# A nanobody against a glycine cleavage system repressor

An aspartate on a β-strand, with other acidic residues and an isoleucine nearby, marked the binding site on the target, a glycine cleavage system transcriptional repressor from Oceanospirillaceae. Every structure and binding outcome described here was computed, and none was measured.

Target sequence: MNTVVISFIADDKPGLVNLISTTVSQHDGNWLESSLSHLAGKFAGVVVVQISAEKAEALIGSLKALSDKGIRLNAEIASSGATEVEYRAATLDLIGHDKPGIVRDISNTLAQMGVNLAKLTTEITPGSMSSELLFKAQGQLQIPTTTDIHDLQDAIERLASDLMVDIEIE

Starting nanobody: EVQLVESGGGLVQAGGSLRLSCAASGSIEFMYFSRWYRQAPGKQRELVASISKRGRTIYVDSVKGRFTISRDNAENTLYLQMNSLKPEDTAVYYCWDMPSLSDPDDYWGQGTQVTVSS

Modelled complex:
Amino acid sequence: MNTVVISFIADDKPGLVNLISTTVSQHDGNWLESSLSHLAGKFAGVVVVQISAEKAEALIGSLKALSDKGIRLNAEIASSGATEVEYRAATLDLIGHDKPGIVRDISNTLAQMGVNLAKLTTEITPGSMSSELLFKAQGQLQIPTTTDIHDLQDAIERLASDLMVDIEIE
Amino acid sequence: EVQLVESGGGLVQAGGSLRLSCAASGSIEFMYFSRWYRQAPGKQRELVASISKRGRTIYVDSVKGRFTISRDNAENTLYLQMNSLKPEDTAVYYCWDMPSLSDPDDYWGQGTQVTVSS
Repeated sequence: MNTVVISFIADDKPGLVNLISTTVSQHDGNWLESSLSHLAGKFAGVVVVQISAEKAEALIGSLKALSDKGIRLNAEIASSGATEVEYRAATLDLIGHDKPGIVRDISNTLAQMGVNLAKLTTEITPGSMSSELLFKAQGQLQIPTTTDIHDLQDAIERLASDLMVDIEIE
Repeated sequence: EVQLVESGGGLVQAGGSLRLSCAASGSIEFMYFSRWYRQAPGKQRELVASISKRGRTIYVDSVKGRFTISRDNAENTLYLQMNSLKPEDTAVYYCWDMPSLSDPDDYWGQGTQVTVSS
């Protein structure tokens, strides 16, 4: 069995998931994990499919042919992880006034400390007062067991102060 | 309805001190992200101080060393200790709370007036 990772983007319209899922099913693939979203007039996301090794190439070819229907799609057979690092799972929660550079600064700080950001969801919402926009972020972190948690907390405190945002890691 | 209620505002001479309190009515708890904001006449509301779930604090530069945000979880109350007050600190002060990021709701108080005379 092979694992195929699919990424795609299209103009938002009805039936996109059906078109992709029908193509997967026609090759006897099994739709596993996915993360899909409507953002800024587009529909985009990633899908993980399990499929037999002998059908994987045909599935990928049929998926790429969906470009004729306006779906820009990449598909790859996933390689096994060559290295597995022991880690501690944690969550990141952030709230602040929207401003440029928040994601860049968070991701840079995490990367410098070897912390993997395995999932990130961000949104801009009006606060309950109409004159402000709030930036919210929720992330899932993989912290190497070799990372000193106190060093990470110190880095996060400096980042929170510099950005004037609240950050919690649990 | 659930509300945050500020108290402790008033008129004070420059150099004086005030302690603001914010109490939650209903089921709101000051447990996650909590903040004080202020709004001077004709100006936009601005962040003054914030305190995180673990007690980390952030202050705008104009109040660092003079103001202290704190929280008493047993009393479910948010505080702002304001020392060395200046006329430019004159504003309506609002408390703010976000009990959870997974819930879309944040909560504001109605404000308490702080007036610093020269």

Numbering ran sequentially along each chain, without an antibody scheme. All edits were in the binder, and each trial was compared with the reference, the best design up to that point.

## Trial 1

Ser52Asp/Arg54Val had a strongly negative predicted effect. In CDR2, Ser52 had hydrogen-bonded to target Glu168 and Arg54 had formed a salt bridge with it. The variant had no reliable pose, plausibly because Asp52 set one negative charge against another.

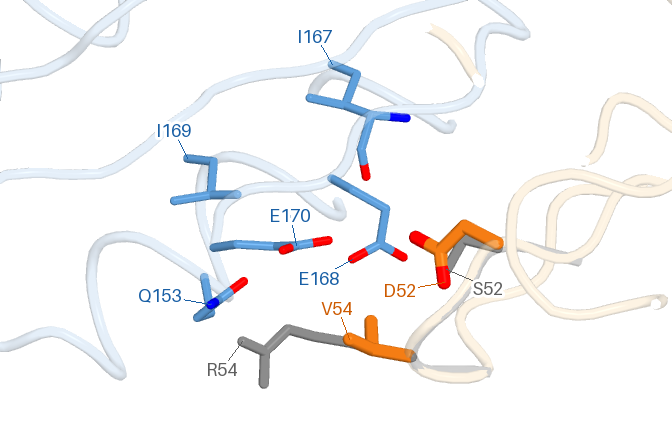
Ser52Asp/Arg54Val overlaid on the reference pose near target Glu168 and Glu170, with old side chains gray, new ones orange and target residues blue. These views use one predicted model apiece and draw its polar contacts as dashes; a bond that most other predictions lack is treated as absent in the text.

## Trial 2

The predicted effect of Arg56Tyr/Met98Leu was neutral. Tyr56 in CDR2 gave up arginine's salt bridges to target Glu157 and Glu168, but lay against Glu157 and hydrogen-bonded to its backbone. Leu98 in CDR3 still touched target Ile95. Those salt bridges appeared replaceable.

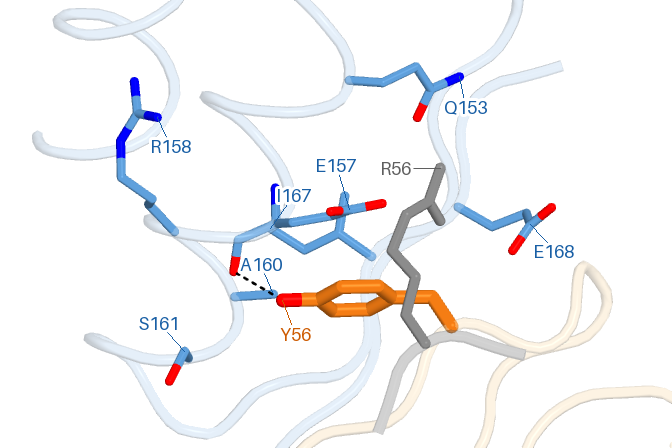
Arg56Tyr beside target Glu157 and Glu168.

## Trial 3

Phe33Val/Ser50Asp was predicted to have a large negative effect. Phe33 in CDR1 had covered target Ile95, Asp166 and Glu168, while Ser50 in CDR2 had hydrogen-bonded to Asp166. No dependable pose emerged; lost aromatic surface, charge repulsion or both could have been responsible.

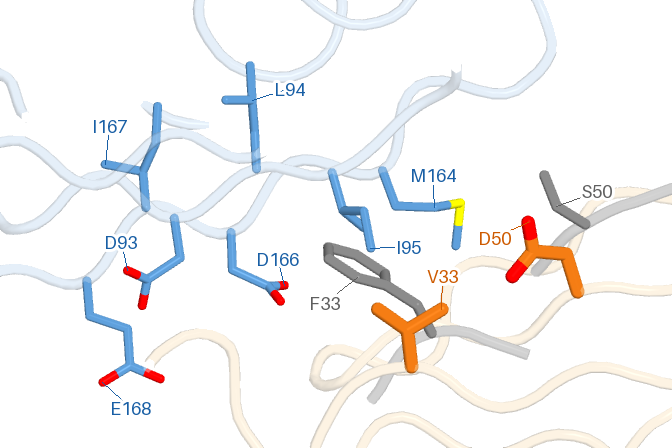
Phe33Val/Ser50Asp near target Ile95 and Asp166.

## Trial 4

Lys53Arg/Met98Leu left predicted binding about level. Arg53 traded lysine's contacts with target Glu168 for a salt bridge to Glu170, and Leu98 kept target Ile95 but lost Lys136. The new charge pair came with no net gain.

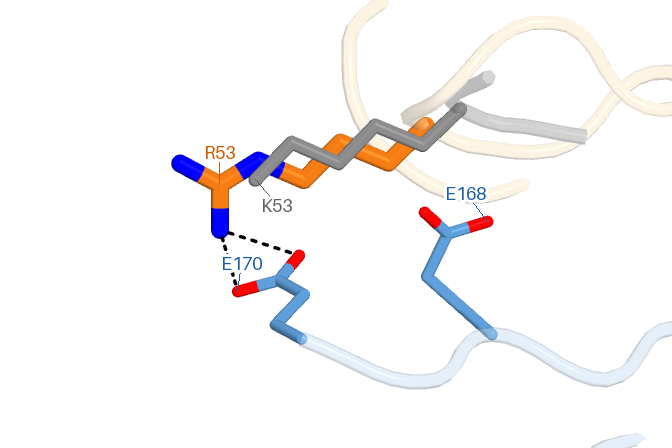
Lys53Arg with target Glu168 and Glu170.

## Trial 5

For Ser50Arg/Arg56Lys/Asp106Thr, the predicted effect was negative. The original residues had hydrogen-bonded to target Asp166, Gln153 and Ser128, respectively. Arginine suited Asp166 in charge but may have been too bulky for serine's place, though the uncertain pose left this unresolved.

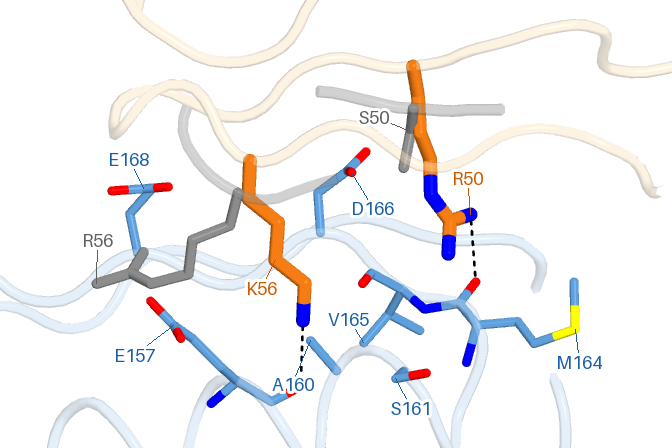
Ser50Arg and Arg56Lys near target Asp166 and Glu157.

## Trial 6

Phe33Trp/Ser50Asp/Leu101Val gave a sharply negative predicted effect, with no trustworthy pose. Phe33 and CDR3's Leu101 had both rested on target Ile95, and resizing them may have spoiled that fit. As in trial 3, Asp50 also put an acid where serine had met target Asp166.

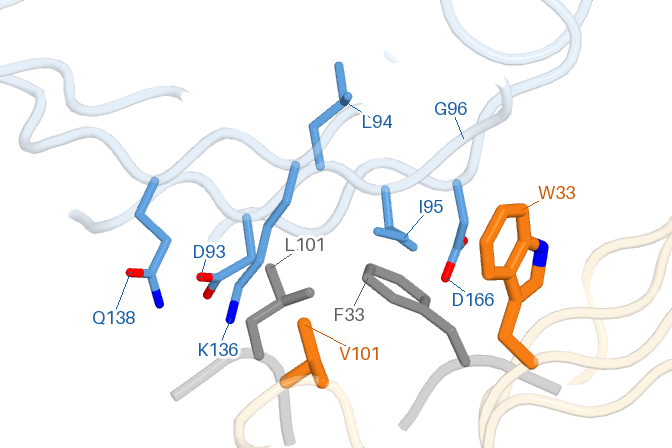
Phe33Trp and Leu101Val around target Ile95 and Lys136.

## Trial 7

Tyr32Pro/Ile58Leu/Tyr59Leu/Ser102Tyr came out negative in the prediction. Tyr32 had hydrogen-bonded to target Asp93, and Ile58 had leaned on target Ala160, Ser161 and Met164; the other two contributed little contact. Proline could not donate that hydrogen bond, but without a credible pose no single cause stood out.

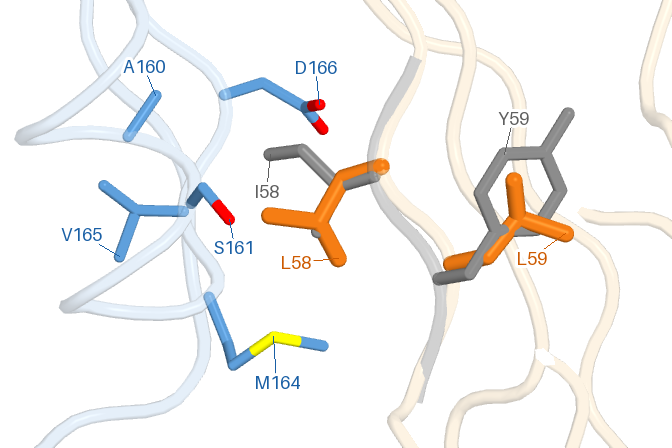
Ile58Leu and Tyr59Leu overlaid on the reference pose near target Ala160, Ser161 and Met164.

## Trial 8

The predicted effect of Tyr32Gln/Met98Phe/Asp106Lys was negative. The edits replaced the partners of target Asp93, Ile95 and Ser128, and the complex could not be placed reliably. Phe98 may have crowded its neighbours, or the charge reversal may have disturbed CDR3.

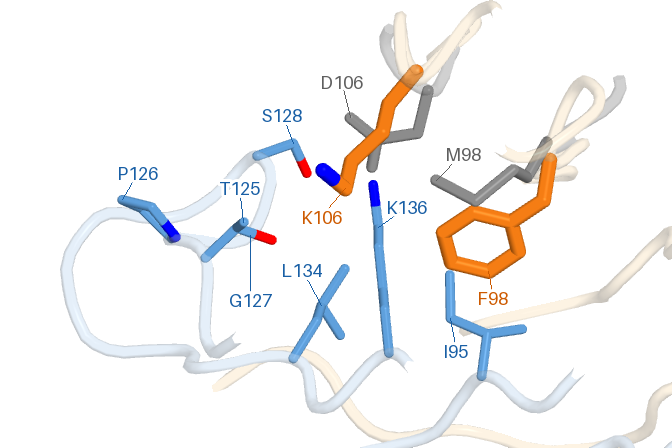
Met98Phe and Asp106Lys near target Ile95, Ser128 and Lys136.

## Trial 9

Arg35Lys/Leu101Val had a negative predicted effect. Lys35 in CDR1 preserved the salt bridge to target Asp166 but lost arginine's hydrogen bond to the Ile95 backbone. The shorter Val101 also lost touch with target Ile95. These conservative swaps apparently loosened the hold on that strand.

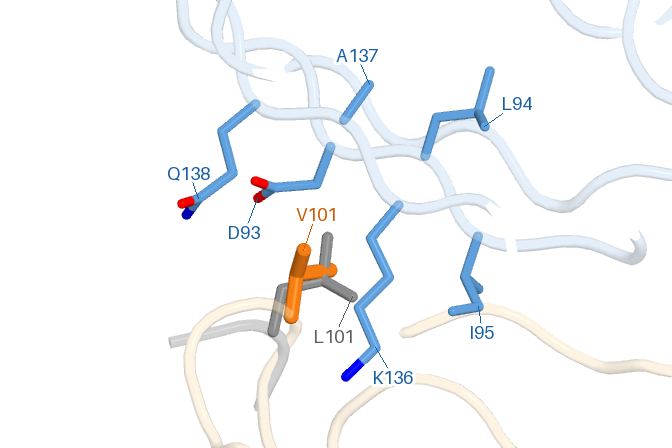
Leu101Val among target Asp93, Ile95, Lys136 and Gln138.

## Trial 10

With Ser52Val/Arg54Ser, the predicted effect was positive. Val52 lay against target Asp166, and Ser54 hydrogen-bonded to Glu168 through both backbone and side chain, replacing the salt bridge. Binder Lys53 and Arg56 lost hydrogen bonds, yet the compact pair seemingly fitted the strand better. This result pointed back to Asp52 as a likely problem in trial 1. Both edits entered the reference.

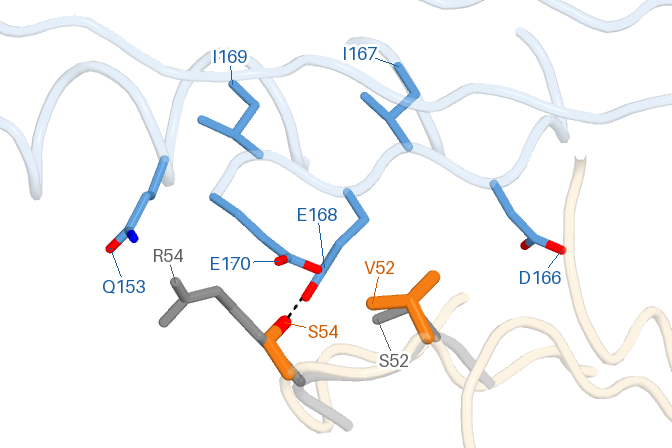
Ser52Val/Arg54Ser along target Asp166, Ile167 and Glu168.

## Trial 11

Tyr32Lys/Ile58Asn/Met98Leu/Ser102Phe produced a positive predicted effect. Lys32 replaced a hydrogen bond to target Asp93 with salt bridges to Asp93 and Glu170. Asn58 kept contact with target Met164 and added hydrogen bonds to Asp166 and the Val165 backbone, a natural use of an amide.

Where Ser102 had made no lasting contact, Phe102 spread over target Thr121, Glu123, Lys136, Ala137 and Gln138. Leu98 only grazed the target, and binder Tyr37 lost target His97. Charge matching, hydrogen bonding and added buried surface could each have helped. All four edits were carried forward.

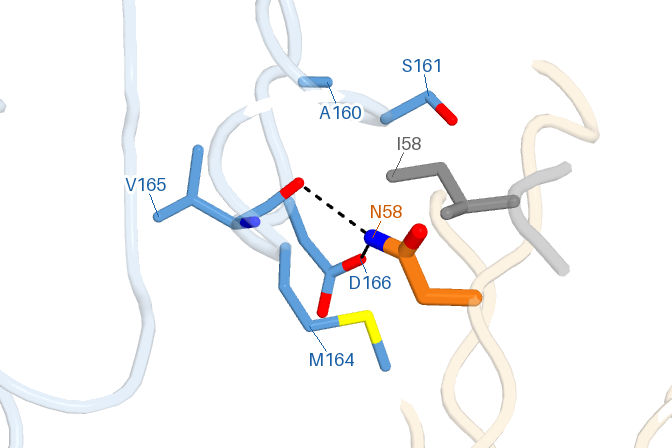
Ile58Asn beside target Met164, Val165 and Asp166.

## Trial 12

A large negative effect was predicted for Phe33Val/Arg35Leu/Asp103Leu. Phe33 had covered target Asp93, Leu94, Ile95 and Asp166, Arg35 had paired with Asp166, and Asp103 had only brushed Lys136. No stable pose was found, probably because the central ring and charge disappeared together.

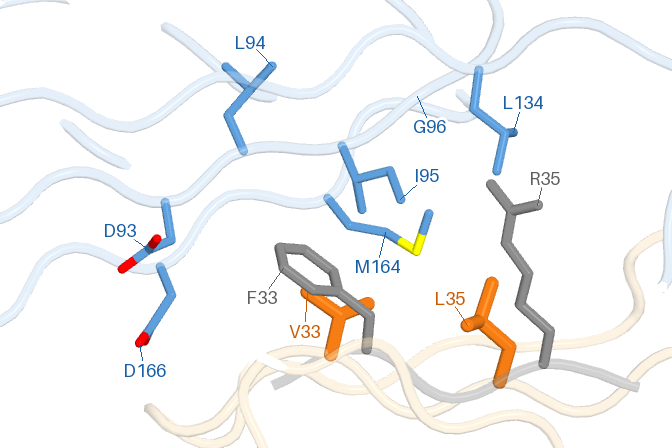
Phe33Val and Arg35Leu near target Ile95 and Asp166.

## Trial 13

Val52Ile/Ser54Gly/Leu98Phe was strongly negative in its predicted effect. Gly54 lost serine's hydrogen bonds to target Glu168, and Ile52 touched only Asp166. Phe98 pressed on target Ile95 and Lys136, but the pose shifted, taking binder Phe102 off target Thr121 and Glu123. Added bulk may have displaced the binder, and new salt bridges from its Lys32 did not compensate.

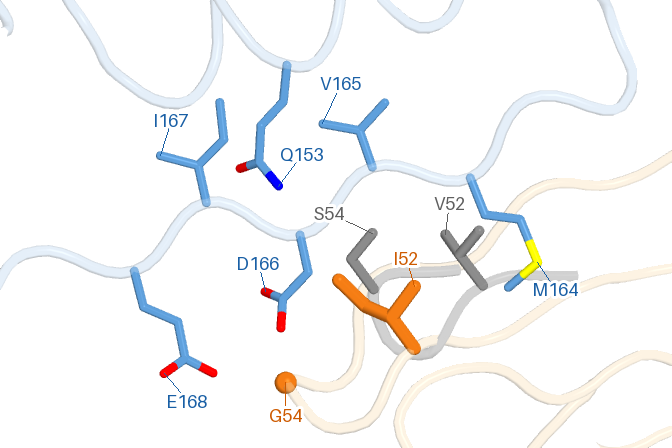
Val52Ile and Ser54Gly near target Asp166 and Glu168.

## Trial 14

The predicted effect of Met31Thr/Ser34Met/Arg56Ser was positive. Ser56 exchanged arginine's contacts, including the salt bridge to target Glu168, for a hydrogen bond to Glu157 on the helix. Positions 31 and 34 made no steady target contact before or after, so any contribution was presumably indirect, perhaps through CDR1 shape. The contacts alone did not explain the gain. This variant became the reference.

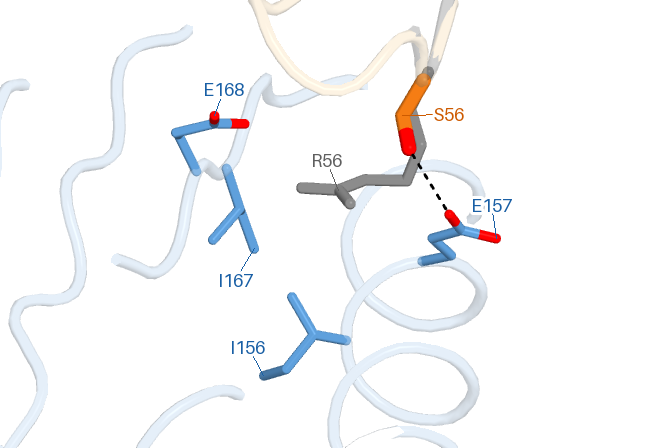
Arg56Ser near target Glu157 and Glu168.

## Trial 15

Phe33Leu/Arg35Leu/Tyr59Phe/Asp106Phe had a heavily negative predicted effect and no convincing pose. Arg35 had by now bridged target Glu132 and Asp166, which leucine could not do. Phe33's ring and Asp106's hydrogen bond to target Ser128 were also removed, so the cause could not be isolated.

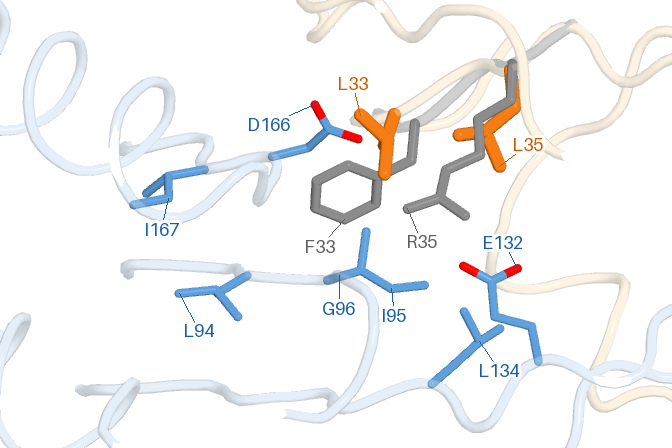
Phe33Leu and Arg35Leu overlaid on the reference pose near target Ile95, Glu132 and Asp166.

## Trial 16

Phe30Asn/Ser100Gly/Leu101Pro made no appreciable predicted difference. Positions 30 and 100 stayed off the target. Pro101 kept leucine's contact with target Asp93 and its backbone hydrogen bond to Lys136, but lost Gln138. Gains elsewhere, such as binder Trp96 meeting target Ile95, may have offset lost contacts with Glu132.

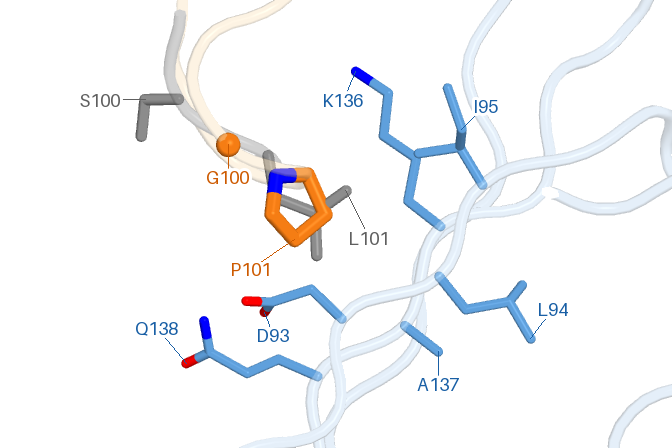
Ser100Gly and Leu101Pro near target Asp93, Lys136 and Gln138.

## Trial 17

For Arg35Lys/Asp106His, the prediction showed a large negative effect. Arg35 had spanned target Glu132 and Asp166, and Asp106 had hydrogen-bonded to target Ser128. The variant's pose was unreliable. Together with trial 9, this suggested that lysine's charge could not replace arginine's broad guanidinium group, although His106 may also have hurt.

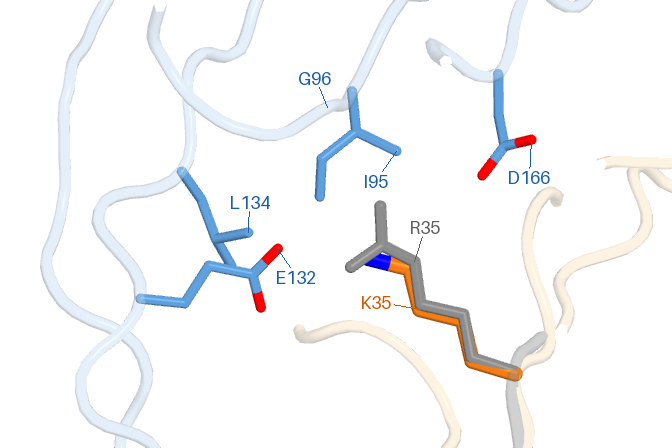
Arg35Lys overlaid on the reference pose near target Glu132 and Asp166.

## Trial 18

Pro99Lys/Ser100Gly/Leu101Pro was essentially neutral in its predicted effect. Positions 99 and 100 remained out of contact. Pro101 touched target Asp93 and Ala137 in place of Lys136 and Gln138, while binder Phe102 gained target Thr122. This stretch of CDR3 appeared tolerant.

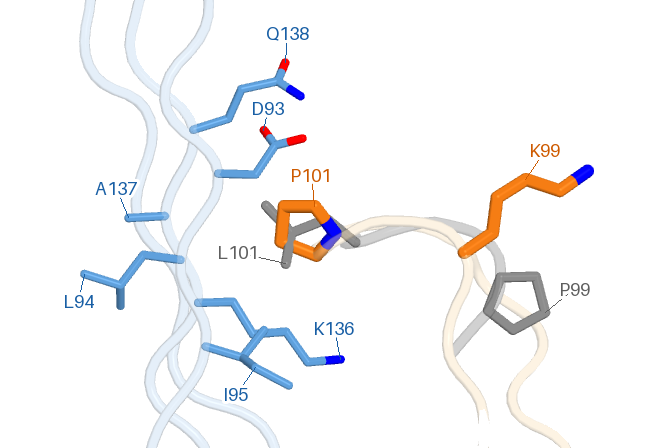
Pro99Lys and Leu101Pro near target Asp93, Lys136 and Ala137.

## What the target wants

The best design came from trial 14 and combined the edits of trials 10, 11 and 14. Its predicted binding was far better than the start's, with a confidently modelled interface.

Final nanobody: EVQLVESGGGLVQAGGSLRLSCAASGSIEFTKFMRWYRQAPGKQRELVASIVKSGSTNYVDSVKGRFTISRDNAENTLYLQMNSLKPEDTAVYYCWDLPSLFDPDDYWGQGTQVTVSS

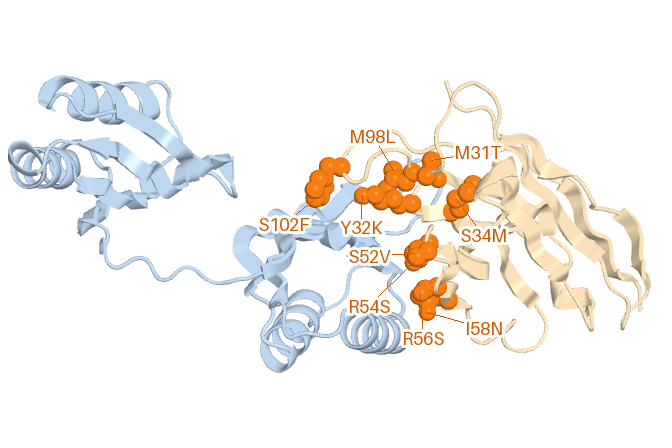
The final complex, with the target pale blue, the binder pale orange and side chains changed from the start shown as orange spheres.

The predictions favored surrounding target Asp166 with hydrogen-bond donors: binder Arg35, which also reached target Glu132, plus Ser50 and Asn58. A positive Lys32 suited target Asp93 and Glu170. Along CDR2, small residues did well, with Val52 against the strand, Ser54 at target Glu168 and Ser56 at Glu157. An acidic site did not call for arginine everywhere.

They also favored aromatic cover, from Phe33 over target Ile95 and Phe102 over the strands bearing Thr121 and Lys136. At the periphery, binder Asp106, Trp108 and Arg45 held the target's Ser128–Met129 loop.

The predictions disfavored variants with aspartate at binder position 50 or 52, phenylalanine at 98, or replacements of Phe33, Arg35 or Asp106. Each of these changes came with others, so the individual preferences remain inferences.